# Design review: a nanobody against a VOC domain-containing protein

The nanobody covers a surface of this VOC domain-containing protein made mostly of strands and loops, with a little helix. Aromatic and aliphatic side chains share the site with acidic residues, exposed backbone groups and the C-terminal tail of the sequence shown. All structures are computed, and each effect reflects how a prediction model rates the interface, not a measurement.

Target sequence: MSLISVEKTITIALSVSDRHASADWYTSMLGFELLYHADEAGWSEVATNTDGVTIGFGEHTKPVPGNSVPVFGIADIEDARSKLEGAGVKFDGPTDVVEGMVKTATFYDPDGNALMLAEDLTGGQ

Starting nanobody: QVQLVESGGGLVQPGGRLRLSCAASGFTFRLYVLQWYRQSPGTERELVAAIGRLSFLTDYGDSVKGRFTISRDNAKTTVYLEMNSLKPEDTATYYCSAVLSPSRYWGRGTQVTVSS

A model of the two together, with the target as the first chain:
Amino acid sequence: MSLISVEKTITIALSVSDRHASADWYTSMLGFELLYHADEAGWSEVATNTDGVTIGFGEHTKPVPGNSVPVFGIADIEDARSKLEGAGVKFDGPTDVVEGMVKTATFYDPDGNALMLAEDLTGGQ
Amino acid sequence: QVQLVESGGGLVQPGGRLRLSCAASGFTFRLYVLQWYRQSPGTERELVAAIGRLSFLTDYGDSVKGRFTISRDNAKTTVYLEMNSLKPEDTATYYCSAVLSPSRYWGRGTQVTVSS
Repeated sequence: MSLISVEKTITIALSVSDRHASADWYTSMLGFELLYHADEAGWSEVATNTDGVTIGFGEHTKPVPGNSVPVFGIADIEDARSKLEGAGVKFDGPTDVVEGMVKTATFYDPDGNALMLAEDLTGGQ
Repeated sequence: QVQLVESGGGLVQPGGRLRLSCAASGFTFRLYVLQWYRQSPGTERELVAAIGRLSFLTDYGDSVKGRFTISRDNAKTTVYLEMNSLKPEDTATYYCSAVLSPSRYWGRGTQVTVSS
């Protein structure tokens, strides 16, 4: 068994300047399908043609070329974080919490590549 | 086998309310983006509402924004559409859709008729 158990989907998170324009580029150029624009959350997401893989666009940080972050769902982010830190994995500060919505935590591989965990706080409601 | 079964449609007067339900089985519901589409005869299907795997990630068609609310209950493997202030132009067959990219599944639809 693995040290942690991530869910069987992945979202590739990109920082962009204009989520609507970015989603349009991916649908027009790559034939991907818009799933939604969650405007209150500053997040847009497209389906890809690869099983279980979506691309999401956030406007909260400045775009940096070559920066994409694999995001995995996790049932209990604090448990996963504790296990990974106990194995020497480095995290980027404390777990970010949007009350009643989501927890996220960014961590790094040995080469400094960023990955992110996300825990649903809505209870699936 | 994947199943999506819509219910809650019917005939209602303008200004009325309906709640559509879509019961899902045969897949891991919490991993799917859920959507409602509608179609009137002679038109293409149009997106009415979408809800992400994280339930606060929602989207609505311009014509229903503020009147309709999408929600999901992962424990009951059900997605809902609360429809308020219904108008004759909301008359359509409403379809539930479940997406785990790139796969998409559709329900058979439920008829909503808003008649003065």

Numbering runs sequentially along each chain, with no antibody scheme. At the start, CDR1 meets target E7, T9, L35 and Y36. CDR2 covers the hydrophobic surface around target Y36, W43, M101 and V102 and reaches the tail. CDR3 lies along the target loop from T48 to G52.

## 1. S55->P

With S55->P in CDR2, predicted affinity increases. Serine touches only target T122, whereas proline also lies against G124 and Q125. The ring plausibly offers the tail more surface while stiffening the binder loop. This variant becomes the incumbent.

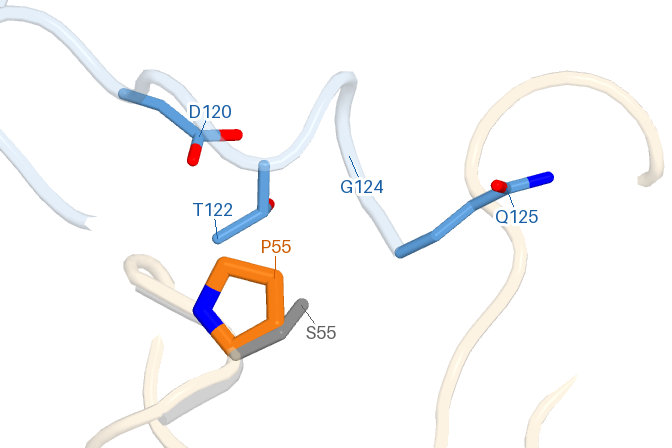
S55->P beside target D120, T122, G124 and Q125, with the old side chain gray, the new one orange and target residues blue. Only one of the repeated predictions is pictured each time, with dashes for its possible hydrogen bonds; the description keeps to bonds found in a majority of the models.

## 2. D59->L

D59->L in CDR2 makes the nanobody far less likely to bind, by the model. The aspartate rests against target Y36 and H37 and hydrogen-bonds to the H37 backbone. Leucine is similar in shape but cannot make that bond, which may be why the model finds no reliable placement for the variant.

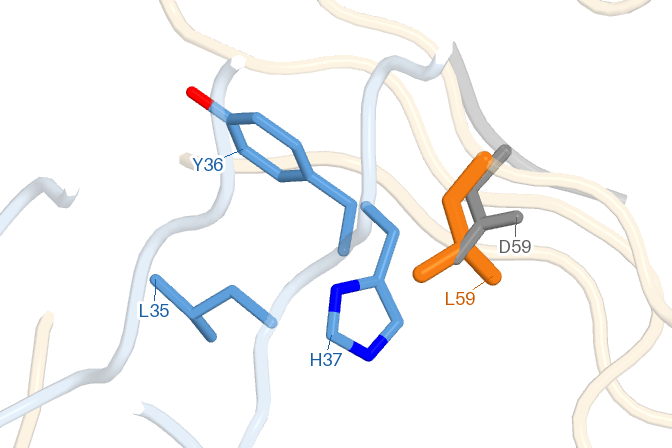
D59->L beside target L35, Y36 and H37.

## 3. S101->E

The CDR3 edit S101->E underperforms badly in silico. The serine sits against target A47, hydrogen-bonds to the backbone of target T48 and V53, and pairs its own backbone with target G52. The variant's binding geometry is uncertain. Glutamate is probably too long for this niche, and its carboxylate cannot donate hydrogen bonds as a hydroxyl does.

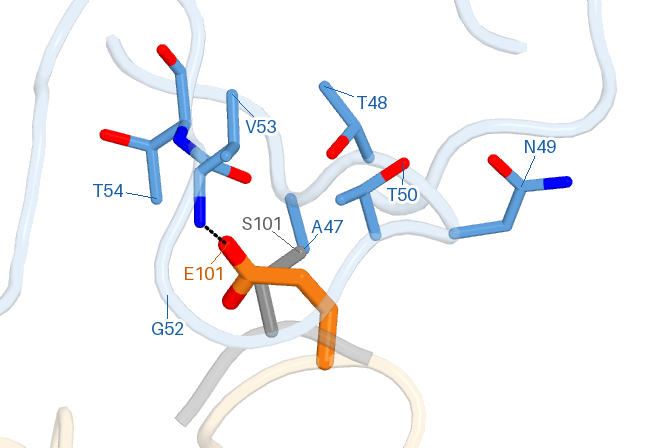
S101->E among target A47, T48, N49, T50, G52, V53 and T54.

## 4. D59->I

With D59->I, predicted affinity decreases sharply, and no dependable complex emerges. Isoleucine has no polar group to replace the aspartate's bond to the target H37 backbone. Hydrophobic bulk near target Y36 appears to be a poor substitute.

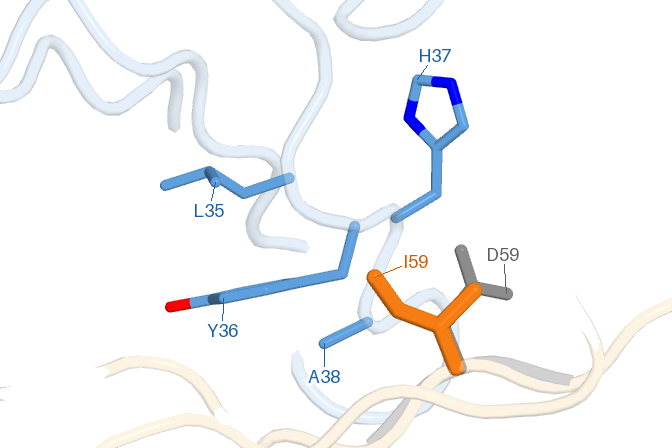
D59->I, overlaid on the earlier design's pose, with target L35, Y36, H37 and A38.

## 5. G52->P

The variant with G52->P in CDR2 is much less likely to bind, by the model. The binder's glycine only grazes target Y36, and the variant cannot be placed with confidence, so contacts explain little. Proline may forbid a backbone shape that CDR2 needs.

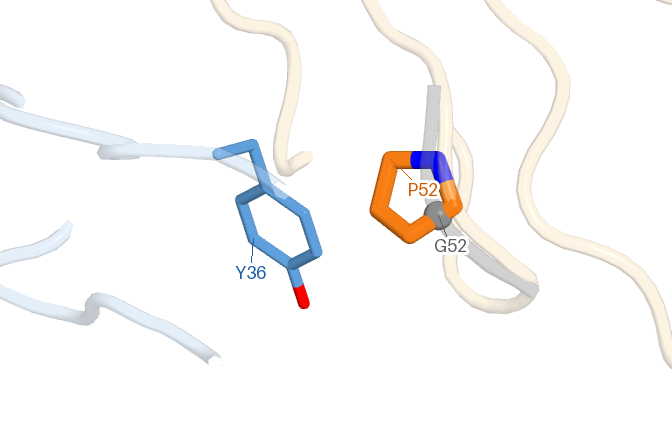
The binder edit G52->P beside target Y36.

## 6. P102->H

P102->H in CDR3 outperforms the incumbent in silico. Proline touches target N49, T50 and D51. Histidine keeps the N49 and D51 contacts and adds a hydrogen bond from its backbone to D51, plausibly through the amide hydrogen that proline lacks.

Its neighbors adjust too. Binder L100 now touches target D51, the binder S103 backbone bonds to that same aspartate, and binder S101 trades its backbone pairing with target G52 for a bond to the target T50 backbone. The gain may therefore owe more to the seating of the loop than to the imidazole ring. The edit is carried forward with S55->P.

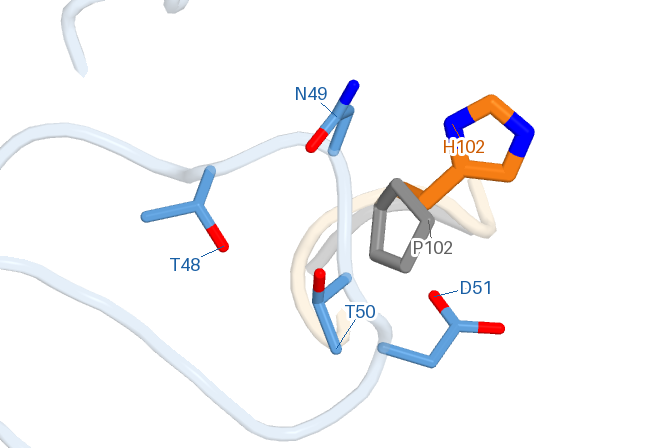
P102->H beside target T48, N49, T50 and D51.

## 7. D59->N

D59->N brings a large decrease in predicted affinity. Asparagine is nearly the same size as aspartate and could in principle still bond to the target H37 backbone, yet the model cannot settle on a complex. Taken with leucine and isoleucine, this suggests that polarity is not enough and the carboxylate itself matters.

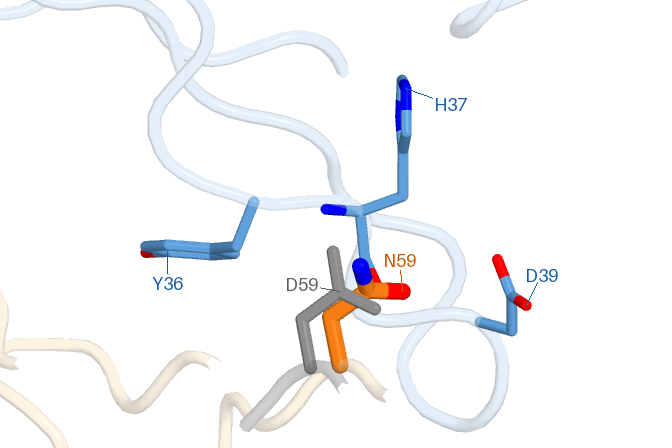
D59->N beside target Y36, H37 and D39.

## 8. Q35->A + L54->H

Together, Q35->A + L54->H leave the nanobody far less likely to bind, by the model. In the incumbent, Q35 of CDR1 bonds to the backbone of target L35, and L54 of CDR2 leans on target V102 and D120. The variant has no trustworthy pose. Alanine cannot make the glutamine's bond, and histidine brings polarity to a partly hydrophobic contact, so either or both could be responsible.

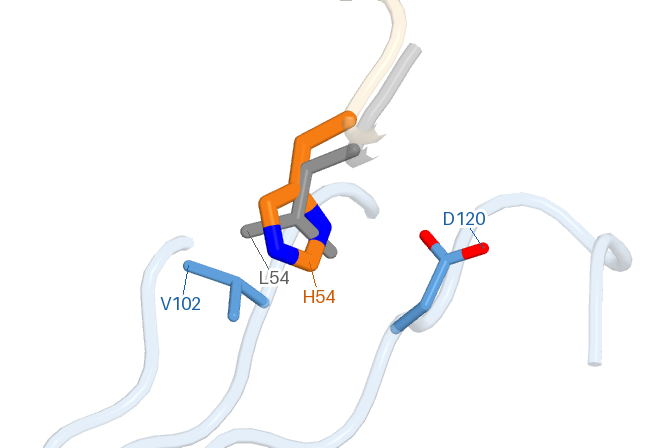
L54->H beside target V102 and D120.

## 9. S103->L

Predicted affinity decreases with S103->L in CDR3. Serine hydrogen-bonds to target D51 through both backbone and side chain, while leucine merely touches it. D51 also loses its contact with binder L100 and its bond from the binder H102 backbone. A new backbone pairing between H102 and target T48 apparently does not compensate.

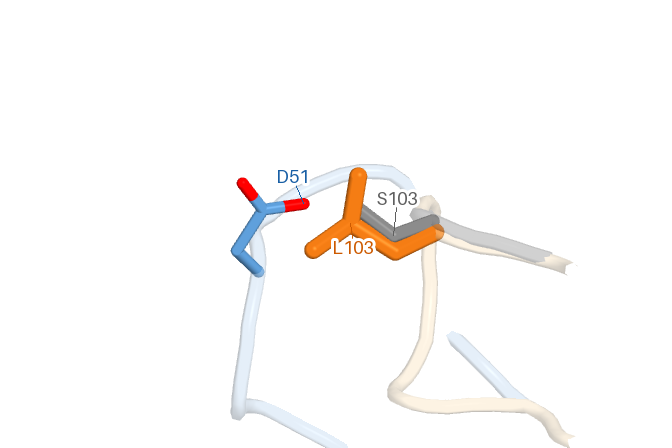
S103->L beside target D51.

## 10. L57->I + S101->N

L57->I + S101->N underperforms by a wide margin in silico. L57 of CDR2 nestles among target Y36, A38 and W43, while binder S101 bonds to the backbone of target T48, T50 and V53 and to the T48 side chain. The variant's contacts cannot be read reliably. Shifting the branch point at 57 or enlarging residue 101 could each spoil a close fit, and the pair does not separate them.

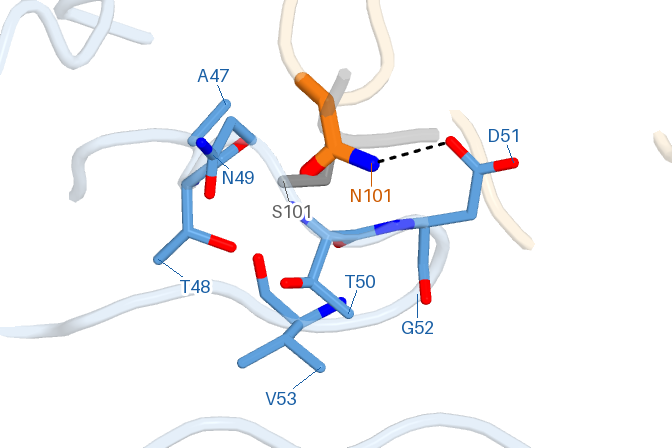
S101->N against the target segment from A47 to V53.

## 11. D59->L

D59->L, now on the incumbent carrying H102, again makes binding far less likely, by the model. No convincing pose replaces the one in which aspartate meets target Y36 and H37. The added CDR3 bonds do not seem to offset this loss in CDR2.

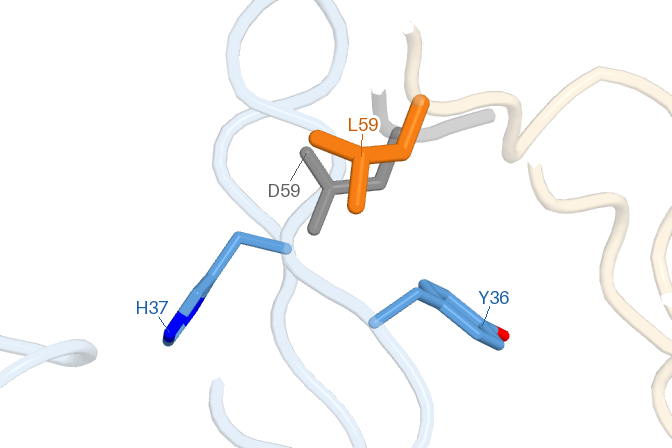
D59->L beside target Y36 and H37.

## 12. P55->R

With P55->R, predicted affinity decreases steeply. Arginine keeps the contact with target T122 but gives up G124 and Q125. The binder framework also lets go of the tail: N74 loses its packing and backbone pairing with target G124, and D73 its hydrogen bond to target Q125. Since both serine and proline allow the N74 pairing, a compact residue at 55 probably lets the tail lie close.

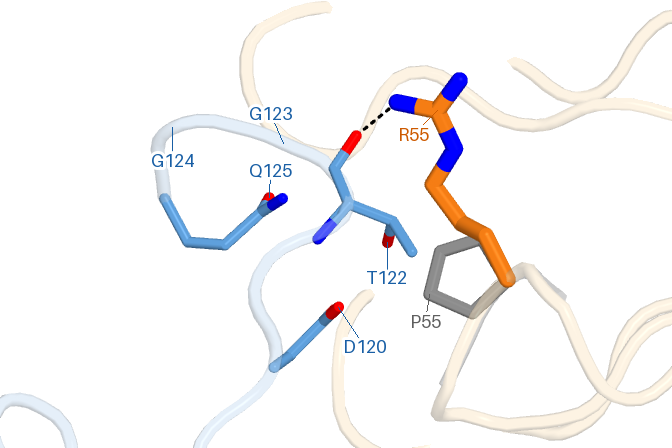
P55->R beside target D120, T122, G123, G124 and Q125.

## 13. R53->K + D59->V

The CDR2 pair R53->K + D59->V underperforms severely in silico, and its placement is unresolved. Binder R53 forms a salt bridge with target E45, which lysine might preserve, whereas valine cannot reproduce the D59 bond to the target H37 backbone. The other edits at 59 suggest that valine could suffice to explain the drop, leaving the effect of lysine unknown.

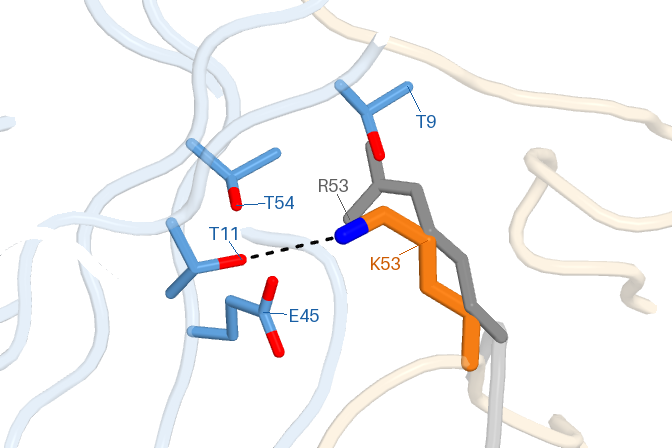
R53->K beside target T9, T11, E45 and T54.

## 14. S103->I

The S103->I variant is less likely to bind, by the model. Like leucine, isoleucine replaces the serine's hydrogen bonds to target D51 with simple packing, and D51 again loses the binder L100 contact and H102 backbone bond. A bulky nonpolar side chain seems to disturb the network around this carboxylate.

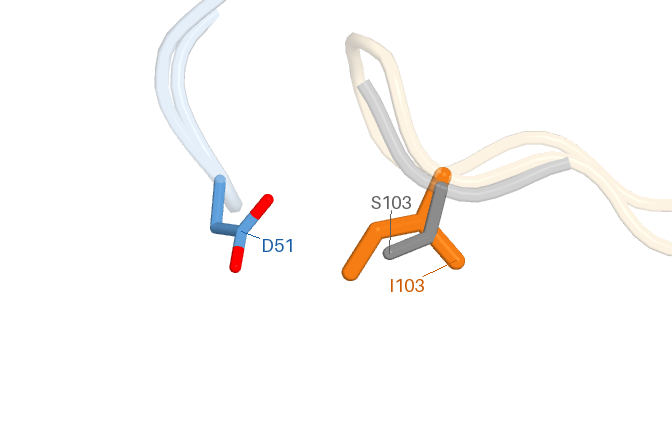
S103->I beside target D51.

## 15. L100->H + S103->A

For L100->H + S103->A in CDR3, predicted affinity decreases. Histidine at 100 keeps the contact with target G52 but not D51. Alanine retains the backbone bond to target D51 but lacks the hydroxyl that makes the side-chain bond. Elsewhere, binder L31 gains contact with target K8, and binder S101 with target V53. A looser hold on D51 is a plausible cause, though neither edit is isolated.

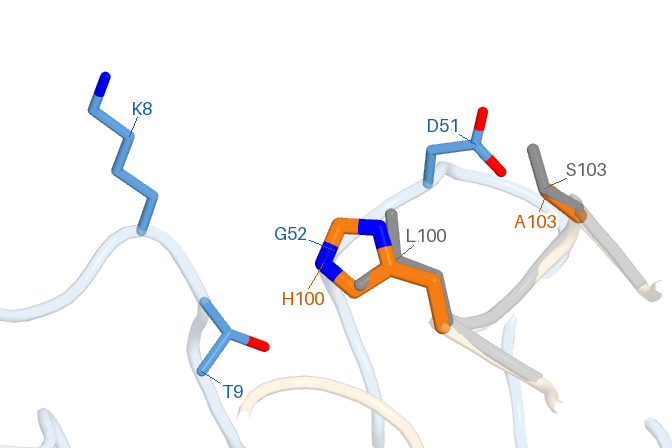
L100->H + S103->A with target K8, T9, D51 and G52.

## 16. L31->E + S103->T

L31->E + S103->T outperforms the incumbent in silico. In CDR1, leucine touches target E7 and T9, while glutamate touches only T9. In CDR3, threonine has a hydroxyl and preserves the serine's backbone and side-chain bonds to target D51.

Other contacts shift as well. Binder R53 now packs against target T9, framework K65 forms a salt bridge with target D39, and binder H102 pairs backbones with target T48. Packing is lost between binder D73 and target Q125, and between H102 and target D51. The edited residues' own contacts do not explain the gain, which may reflect a wider adjustment, and neither edit can take the credit alone. Both are kept.

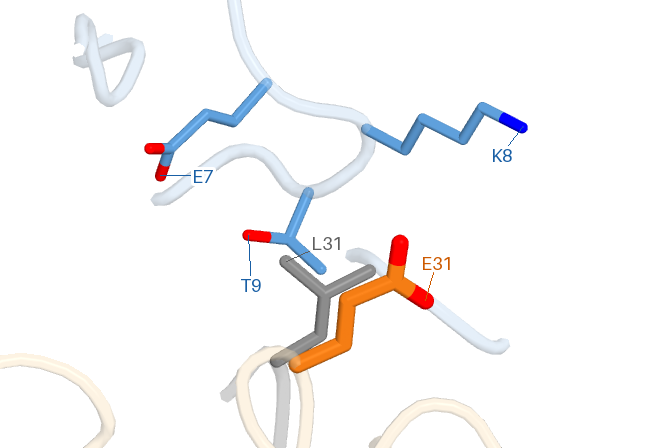
L31->E beside target E7, K8 and T9.

## The resulting design and what the target wants

The best design carries L31->E + S55->P + P102->H + S103->T. It is far more likely to bind than the starting nanobody, by the model, and its interface is predicted with confidence.

Final sequence: QVQLVESGGGLVQPGGRLRLSCAASGFTFREYVLQWYRQSPGTERELVAAIGRLPFLTDYGDSVKGRFTISRDNAKTTVYLEMNSLKPEDTATYYCSAVLSHTRYWGRGTQVTVSS

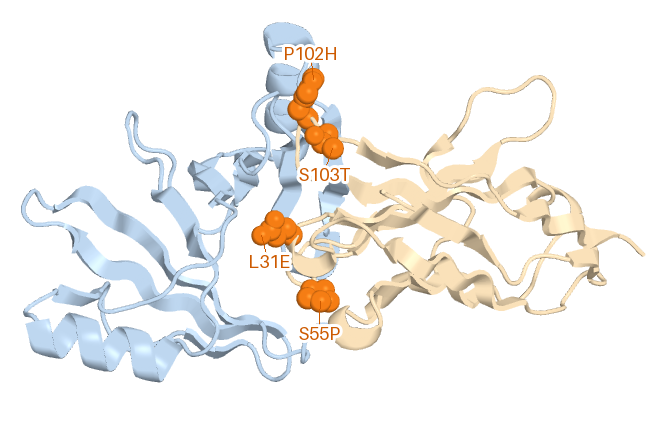
The whole final complex, with the target pale blue, the binder pale orange and side chains that differ from the start as orange spheres.

In CDR2, the predictions favor aspartate at 59, facing the target H37 backbone, and disfavor both aliphatic replacements and asparagine. They prefer proline at 55 against the target's tail, where arginine is costly, but glycine over proline at 52. Binder L54, F56 and L57 cover the hydrophobic surface, and Q35 bonds to the target L35 backbone. Binder R30, R53 and R104 pair with target E7, E45 and E33, respectively. These contacts look worth keeping, although none of those residues is tested alone.

In CDR3, the predictions favor hydrogen-bond donors fitted to the target loop around D51: a small serine at 101, histidine with its free backbone amide at 102, and serine or threonine at 103. Threonine there and glutamate at 31 are supported only as a pair. The changes to avoid in this loop, by the model, are glutamate at 101 and bulky hydrophobic side chains at 103.